# Editing a minibinder against TRAP

The target is the bacterial signal transduction protein TRAP.

Target sequence: MITVNIYYSGNKGNARKFAEEMNRTGIVDRIKAQPGNTRYEYFIPVDDPETILLIDSWENQEAIDKHHASEMISEITELREKYDLRMKVERYVSDELGEHDAKFIRE

Starting binder sequence: SKLQVFELIITEAGKTFSFELEYFSGDEEAIKRFSRIVEKAGRERGLSEEEVKELAKQSVDSLMH

Modelled complex:
Amino acid sequence: MITVNIYYSGNKGNARKFAEEMNRTGIVDRIKAQPGNTRYEYFIPVDDPETILLIDSWENQEAIDKHHASEMISEITELREKYDLRMKVERYVSDELGEHDAKFIRE
Amino acid sequence: SKLQVFELIITEAGKTFSFELEYFSGDEEAIKRFSRIVEKAGRERGLSEEEVKELAKQSVDSLMH
Repeated sequence: MITVNIYYSGNKGNARKFAEEMNRTGIVDRIKAQPGNTRYEYFIPVDDPETILLIDSWENQEAIDKHHASEMISEITELREKYDLRMKVERYVSDELGEHDAKFIRE
Repeated sequence: SKLQVFELIITEAGKTFSFELEYFSGDEEAIKRFSRIVEKAGRERGLSEEEVKELAKQSVDSLMH
């Protein structure tokens, strides 16, 4: 599983307006309907209400490649430009649990 | 078109990289330059050519989410 975190920031209110428009225009629903998408959610940091965190997750790189080939990428880019946003992006891949780590997992 | 400002944190072959990119939307040459910068960083940290190409692909892909 691959997870991409995007921290959106900008002028006061712009990140929230961006996320609202992403939802209102149906882009989020279209992304979540793509094969292999397992998560596409917006969050507000407790200590920074002017930032919006996106957590998006995909089953594998093949699913991501299909997402990147879609017309939605241009739509997302246009909205990022409209709201003059800065992006901090983090990409993670699921780790395998070792024997040491297994004792911290609640069943 | 407006300036896109990214900070990217990405891991390949167990090594974590941090990149910064500013470019105008649609500037394909800026993306090619970014890809080459990423490849160079990967080589400097001992990644193979296959790993370097994968790092660059994933780095560019991460801008399109």

Nothing here is measured in a lab: structures and outcomes alike are computed predictions.

## Round 1

Is complex formation predicted to be favoured or disfavoured by changing the binder's Val5 to Ala? Disfavoured, so the starting design remains the running best.

Val5, in the binder's first strand, rests against the target's Arg86 and shares a backbone hydrogen bond with its Met87. Alanine offers less packing surface, but the variant has no reliable modelled placement, so the cause is uncertain.

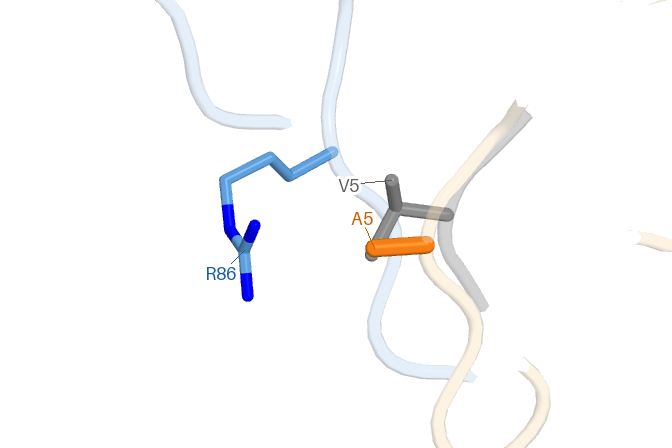
Val5 to Ala beside the target's Arg86, with the old side chain gray, the new one orange and target residues blue. Dashes in these pictures mark polar contacts in a single prediction; the description keeps to bonds found in a majority of the models.

## Round 2

In what direction, if any, would Lys2 to Arg move predicted binding? It stays about level, and the edit is dropped.

Both side chains at this loop position lie against the target's Glu81, and arginine adds a hydrogen bond to that residue's backbone. One long, positive side chain seems to serve as well as the other.

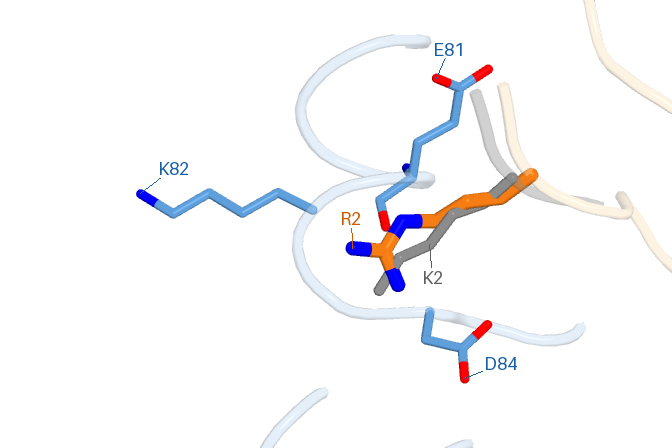
Lys2 to Arg near the target's Glu81, Lys82 and Asp84.

## Round 3

What is the expected outcome of Leu8 to Ile with Asp61 to Ser? Probably improved binding, and this pair becomes the running best.

In the binder's second helix, Asp61 holds a negative charge close to the target's Asp65. Serine removes that charge while still hydrogen bonding to the target's Gln61 and, through the backbone, its His68. In the first strand, Ile8 makes less contact with the target's Val89 than leucine does. Relief of repulsion is a plausible explanation, though neither edit is tested alone.

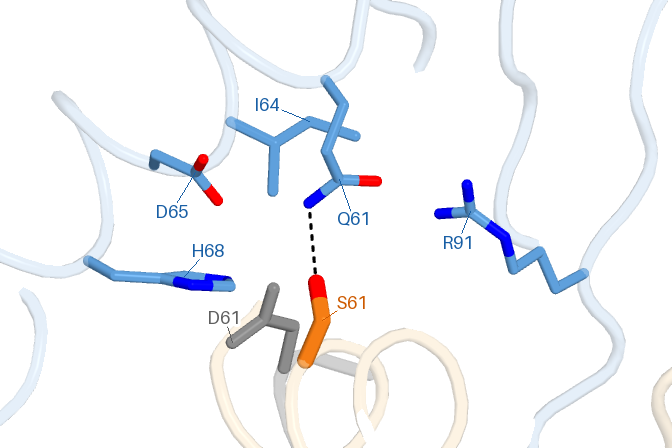
Asp61 to Ser among the target's Gln61, Asp65 and His68.

## Round 4

Would a variant with Lys2 to Leu and Ile9 to Val be a stronger or weaker candidate? Far weaker, the prediction suggests, so both edits are discarded.

In the running best, Lys2 forms a salt bridge with the target's Asp84, which leucine cannot do. Ile9, in the first strand, leans on the target's Glu90, and valine is one carbon smaller. Either loss could matter, and no dependable pose emerges to inspect.

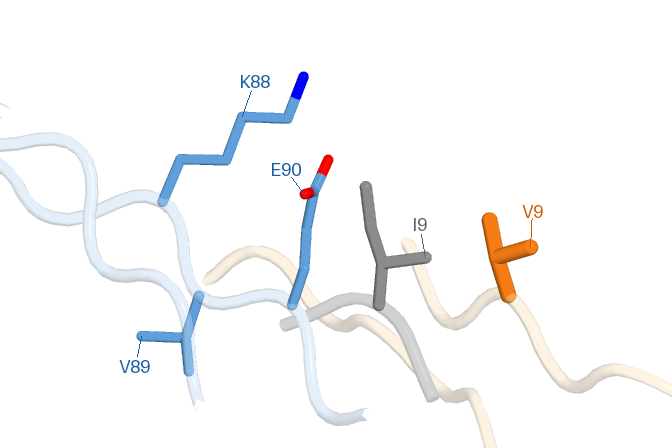
Ile9 to Val near the target's Lys88, Val89 and Glu90, with the variant laid onto the earlier design's pose.

## Round 5

Imagine a binder differing from the running best only by Val5 to Ile. How would its predicted affinity compare? It is roughly unchanged, and Val5 stays.

Isoleucine keeps both the packing against the target's Arg86 and the backbone bond to its Met87. Both residues are branched and suit a strand, and the extra carbon finds no new partner.

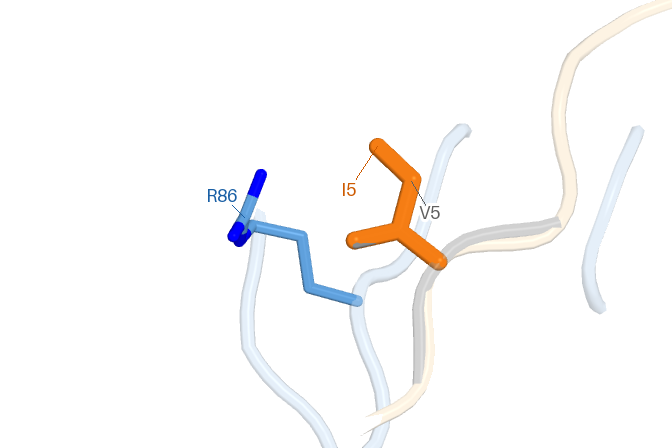
Val5 to Ile beside the target's Arg86.

## Round 6

Do the predictions favour or disfavour complex formation after Phe6 to Asp and Ile9 to Met? They disfavour it, and neither edit is kept.

Phe6, in the first strand, covers the target's Met87 and Val89, a hydrophobic patch that would probably suit a charged aspartate poorly. Methionine also replaces a branched side chain beside the target's Glu90 with a flexible one. The variant's placement is too uncertain to reveal new contacts.

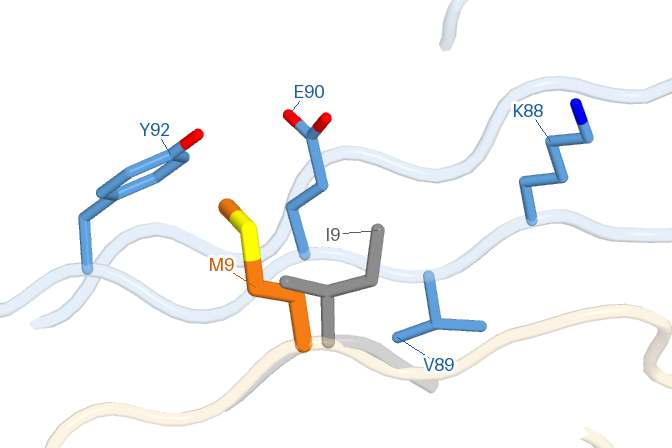
Ile9 to Met near the target's Lys88, Glu90 and Tyr92.

## Round 7

Which way, if at all, would Lys57 to Tyr move predicted binding? Upward, and Tyr57 joins the running best.

Lys57, in the second helix, by now only grazes the target's Asp65. Tyrosine lies against the target's Gln61 and Asp65 and hydrogen bonds to the latter. A broad ring with a polar tip seems to suit this helical surface better than a flexible lysine, despite the lysine's complementary charge.

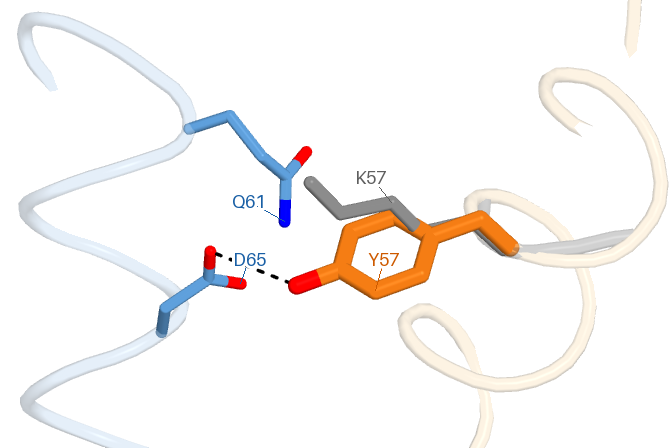
Lys57 to Tyr beside the target's Gln61 and Asp65.

## Round 8

What outcome is expected from Phe6 to Tyr with Ser18 to Thr? Probably diminished binding, so the running best stands.

Tyr6 still covers the target's Met87 and Val89 and adds a hydrogen bond to its Arg80. Position 18, in the second strand, has no lasting target contact either way. The binder's Tyr57 loses its packing on the target's Asp65, but the contacts offer no clear explanation.

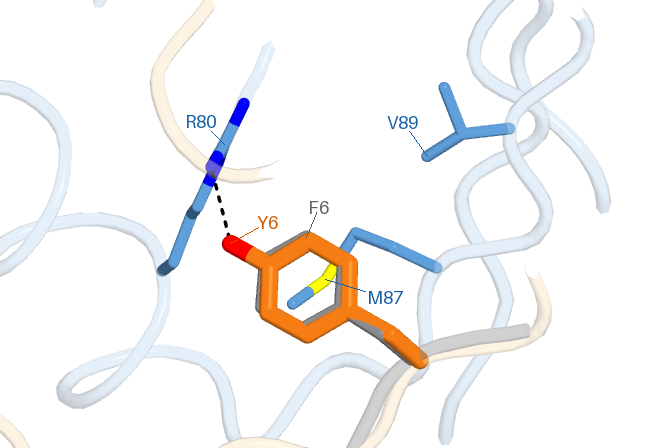
Phe6 to Tyr among the target's Arg80, Met87 and Val89.

## Round 9

Would Glu7 to Lys with His65 to Tyr make a stronger or weaker candidate? Much weaker, by prediction, and both are left behind.

His65, the binder's last residue, nestles against the target's Val4, Asp56 and Ile64 and hydrogen bonds to Asp56. The larger tyrosine loses that bond and shifts toward the target's Ile6, His68 and Met87. Lys7 keeps the first strand's backbone bonds but puts a positive charge against the target's Lys88. Binder positions 5, 6 and 10 also lose packing. Poor fit, repulsion or both may be responsible.

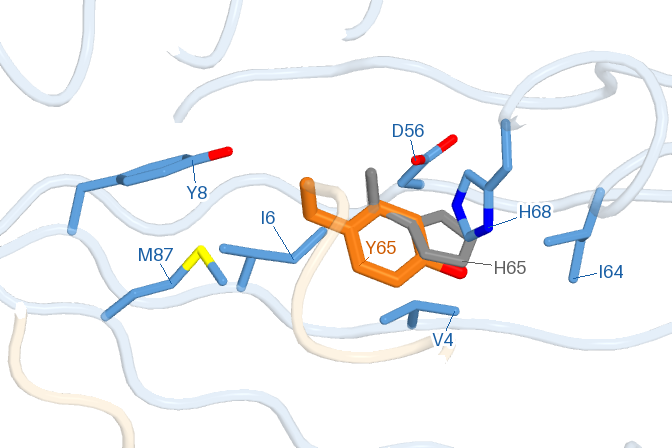
His65 to Tyr among the target's Val4, Ile6, Asp56, His68 and Met87.

## Round 10

Suppose the only difference from the running best is Glu22 to Ala. How would the modelled affinity compare? It is comparable, and the edit is not adopted.

Position 22 sits in the second strand and makes no sustained target contact with either side chain, which probably explains the indifference.

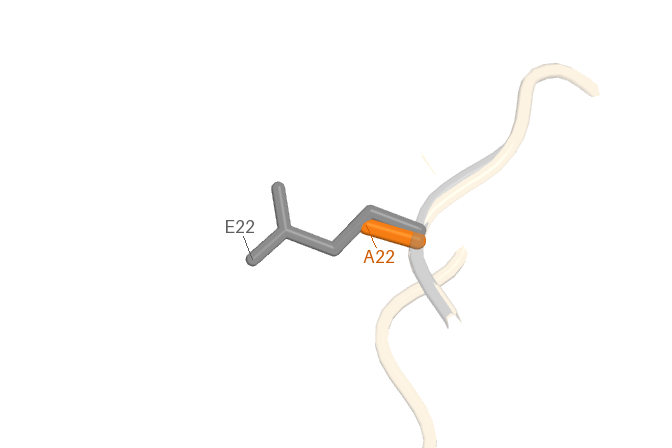
Glu22 to Ala, with no target residue close enough to draw.

## Round 11

Is complex formation predicted to be favoured or disfavoured by Met64 to Ala? Neither, so Met64 stays.

At the end of the second helix, alanine still touches the target's His68 and Ile73 and keeps the backbone hydrogen bond to His68. Methionine's long hydrophobic side chain apparently adds little.

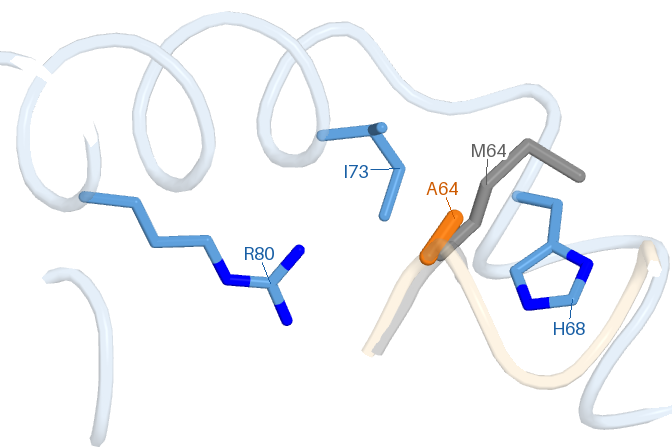
Met64 to Ala near the target's His68, Ile73 and Arg80.

## Round 12

In what direction would Val5 to Ala with Met64 to Lys move predicted binding? Upward, and both enter the running best.

Ala5 gives up packing on the target's Arg86 but retains the backbone bond to its Met87. Lys64 lies against the target's His68 and Ile73, and its backbone bond switches from His68 to Arg80. The binder's His65 now engages His68 instead.

Ala5 alone fares worse in round 1, which hints that Lys64 helps, perhaps by resettling the binder's tail. The background has changed since then, however, so the credit is uncertain.

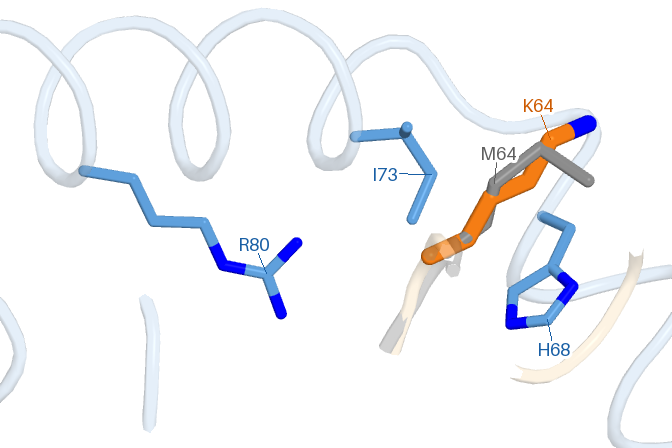
Met64 to Lys near the target's His68, Ile73 and Arg80.

## Round 13

What is the expected outcome of Ile9 to Arg with Lys64 to His? Probably greatly diminished binding, and the pair is set aside.

Arg9 keeps the backbone bonds to the target's Val89 and Arg91 but stops packing on its Glu90, despite their opposite charges. His64 returns the backbone bond from the target's Arg80 to His68, and the binder's His65 loses its hold on His68. Either disturbance could contribute.

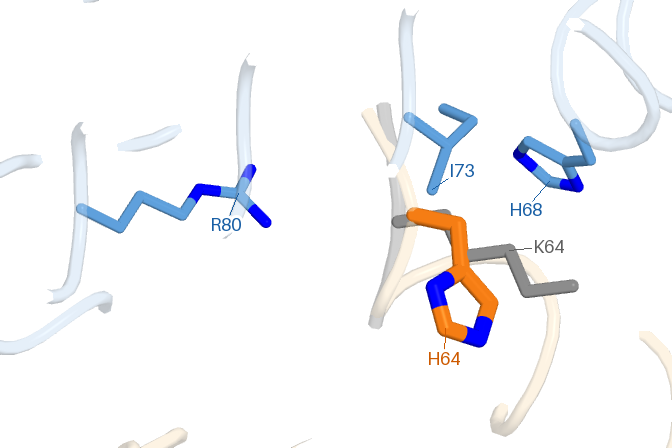
Lys64 to His near the target's His68, Ile73 and Arg80.

## Round 14

Would a variant with Gln4 to Arg and Ser62 to Ala be stronger or weaker? Far weaker in the prediction, so neither edit survives.

Gln4, in the first strand, brushes the target's Thr77, Arg80, Glu81 and Met87, while arginine skims only Met87. Position 62, in the second helix, has only faint contact with the target's Val89 and Arg91 either way. Elsewhere, the binder's Tyr57 and Phe6 lose some packing, and its Ser25 loses a hydrogen bond to the target's Glu81. These scattered losses do not clearly explain so large a drop.

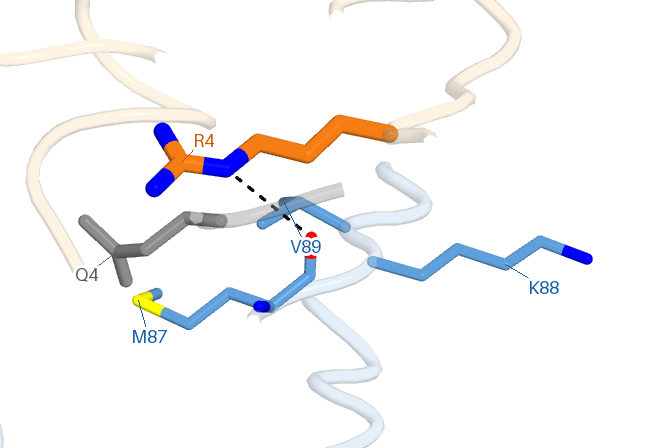
Gln4 to Arg near the target's Met87, Lys88 and Val89, with the old binder laid onto the new pose.

## Round 15

Picture the running best with Lys2 to Leu and His65 to Phe. How would its predicted affinity compare? It is far lower, and both edits are dropped.

Lys2 now only lightly touches the target's Glu81 and Asp84, while His65 hydrogen bonds to its Asp56. Phenylalanine has no polar side-chain atom to replace that bond. No trustworthy placement emerges, and since Leu2 also appears in round 4's large drop, either edit is suspect.

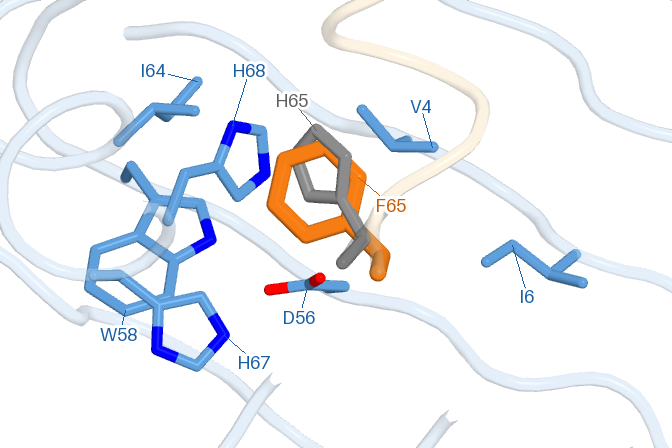
His65 to Phe among the target's Val4, Asp56, Trp58 and His68.

## Round 16

Is complex formation predicted to be favoured or disfavoured by Tyr57 to Lys with Lys64 to Met? Strongly disfavoured, so Tyr57 and Lys64 remain.

These reversions remove the ring that meets the target's Gln61 and Asp65, along with the lysine beside its His68 and Ile73. As in round 1, the binder then carries Ala5 with Lys57 and Met64, and again it finds no convincing pose. Ala5 may be tolerated only with support from the helix.

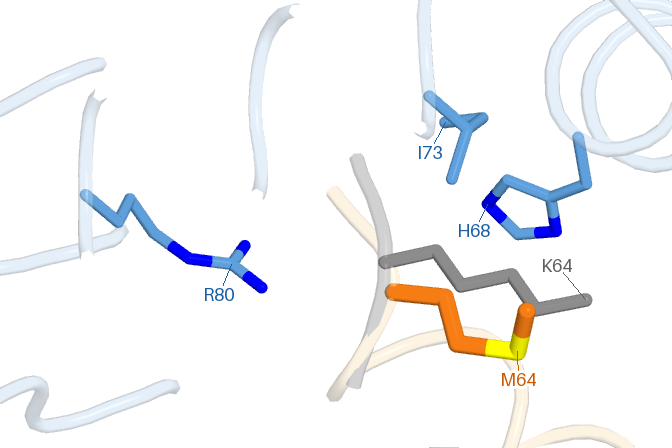
Lys64 to Met near the target's His68, Ile73 and Arg80.

## Round 17

Which way would Glu7 to Arg with His65 to Arg move predicted binding? Sharply downward, and neither is carried forward.

Arg7 would bring positive charge beside the target's Lys88, and Arg65 may be too long for histidine's niche by the target's Val4 and Asp56. Both ideas echo round 9, but the modelled arrangement is too doubtful to check them.

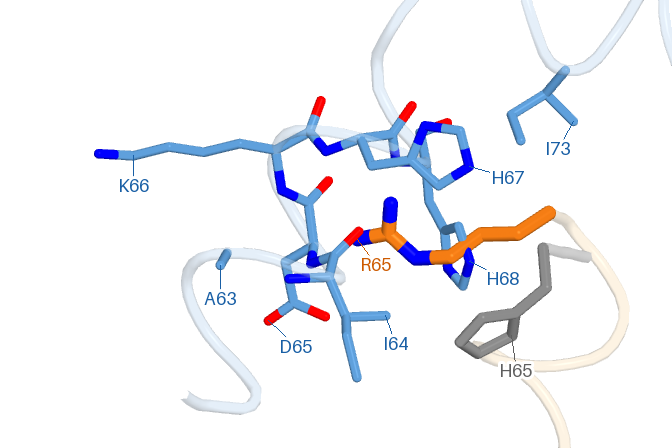
His65 to Arg near the target's Ile64, His67 and His68, with the variant laid onto the earlier design's pose.

## Round 18

What outcome is expected from Phe6 to Tyr with Ser62 to Leu? Probably improved binding, making this the running best.

Leu62 packs against the target's Val4, Val89 and Arg91, where serine hardly reaches. Tyr6 keeps contact with the target's Met87 but leaves Val89, and the binder's Lys2 and Gln4 gain hydrogen bonds to the target's Glu81 and Arg80, respectively. Filling a partly hydrophobic gap with leucine is an appealing explanation, especially as Tyr6 accompanies a decline in round 8, but neither edit is isolated.

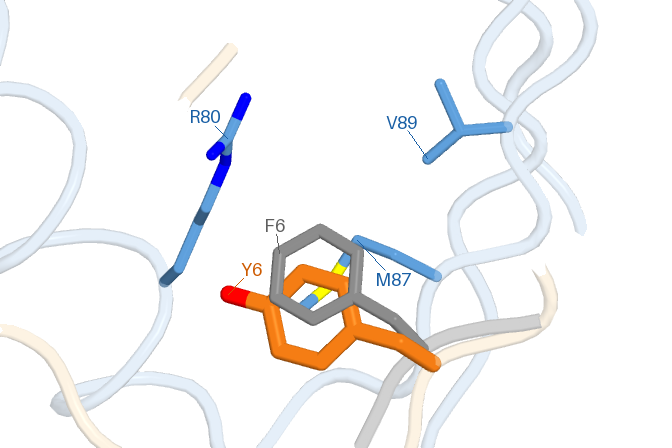
Phe6 to Tyr among the target's Arg80, Met87 and Val89.

## Round 19

Would the Ile9 to Lys variant be a stronger or weaker candidate? Weaker, according to the prediction, so Ile9 stays.

Lysine preserves the backbone bonds and the contact with the target's Glu90, but loses the packing isoleucine now makes on its Lys88. The binder's Lys2 and Gln4 also lose hydrogen bonds. Isoleucine's particular bulk and branching may steady the strand, which fits the declines accompanying valine, methionine and arginine here.

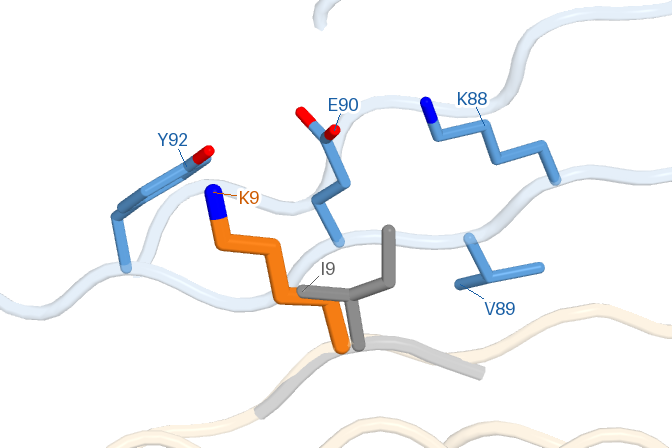
Ile9 to Lys near the target's Lys88, Glu90 and Tyr92.

## What this target wants

The best design overall comes from round 18. It carries Ala5, Tyr6, Ile8, Tyr57, Ser61, Leu62 and Lys64, has a confidently modelled interface, and is predicted to bind far better than the start.

Final binder sequence: SKLQAYEIIITEAGKTFSFELEYFSGDEEAIKRFSRIVEKAGRERGLSEEEVKELAYQSVSLLKH

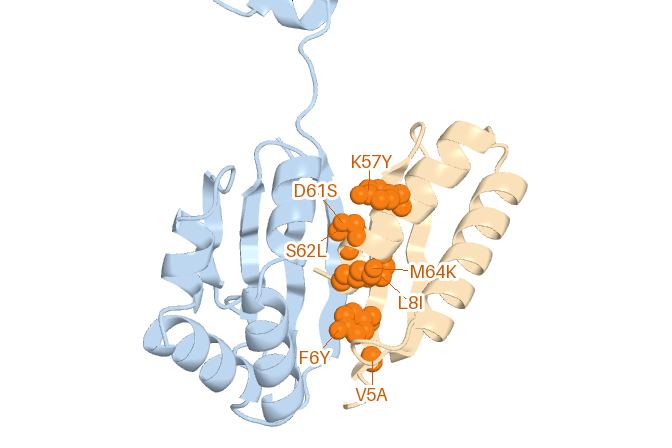
The final complex, with the target pale blue, the binder pale orange and side chains that differ from the start as orange spheres.

The predictions favour a binder strand whose positions 5, 7 and 9 pair with the backbone of the target's Met87, Val89 and Arg91. Along it, they favour isoleucine at 9, an aromatic ring at 6 over the target's Met87, and glutamate at 7 beside its Lys88. Near the binder's start, a positive residue at 2 and glutamine at 4 suit the target's Arg80, Glu81 and Asp84.

On the binder's helix and tail, they favour tyrosine at 57 against the target's Gln61 and Asp65, a small neutral residue at 61, leucine at 62 over the target's Val4 and Val89, and histidine at 65 bonded to its Asp56. Lysine at 64 is favoured together with Ala5.

The predictions argue against replacing the binder's Ile9 or His65, removing its positive charge at 2, placing acids at 6 or 61, and placing positive residues at 4 or 7. Most of these preferences rest on paired edits, so the single-edit evidence for Tyr57 and Ile9 is the firmest.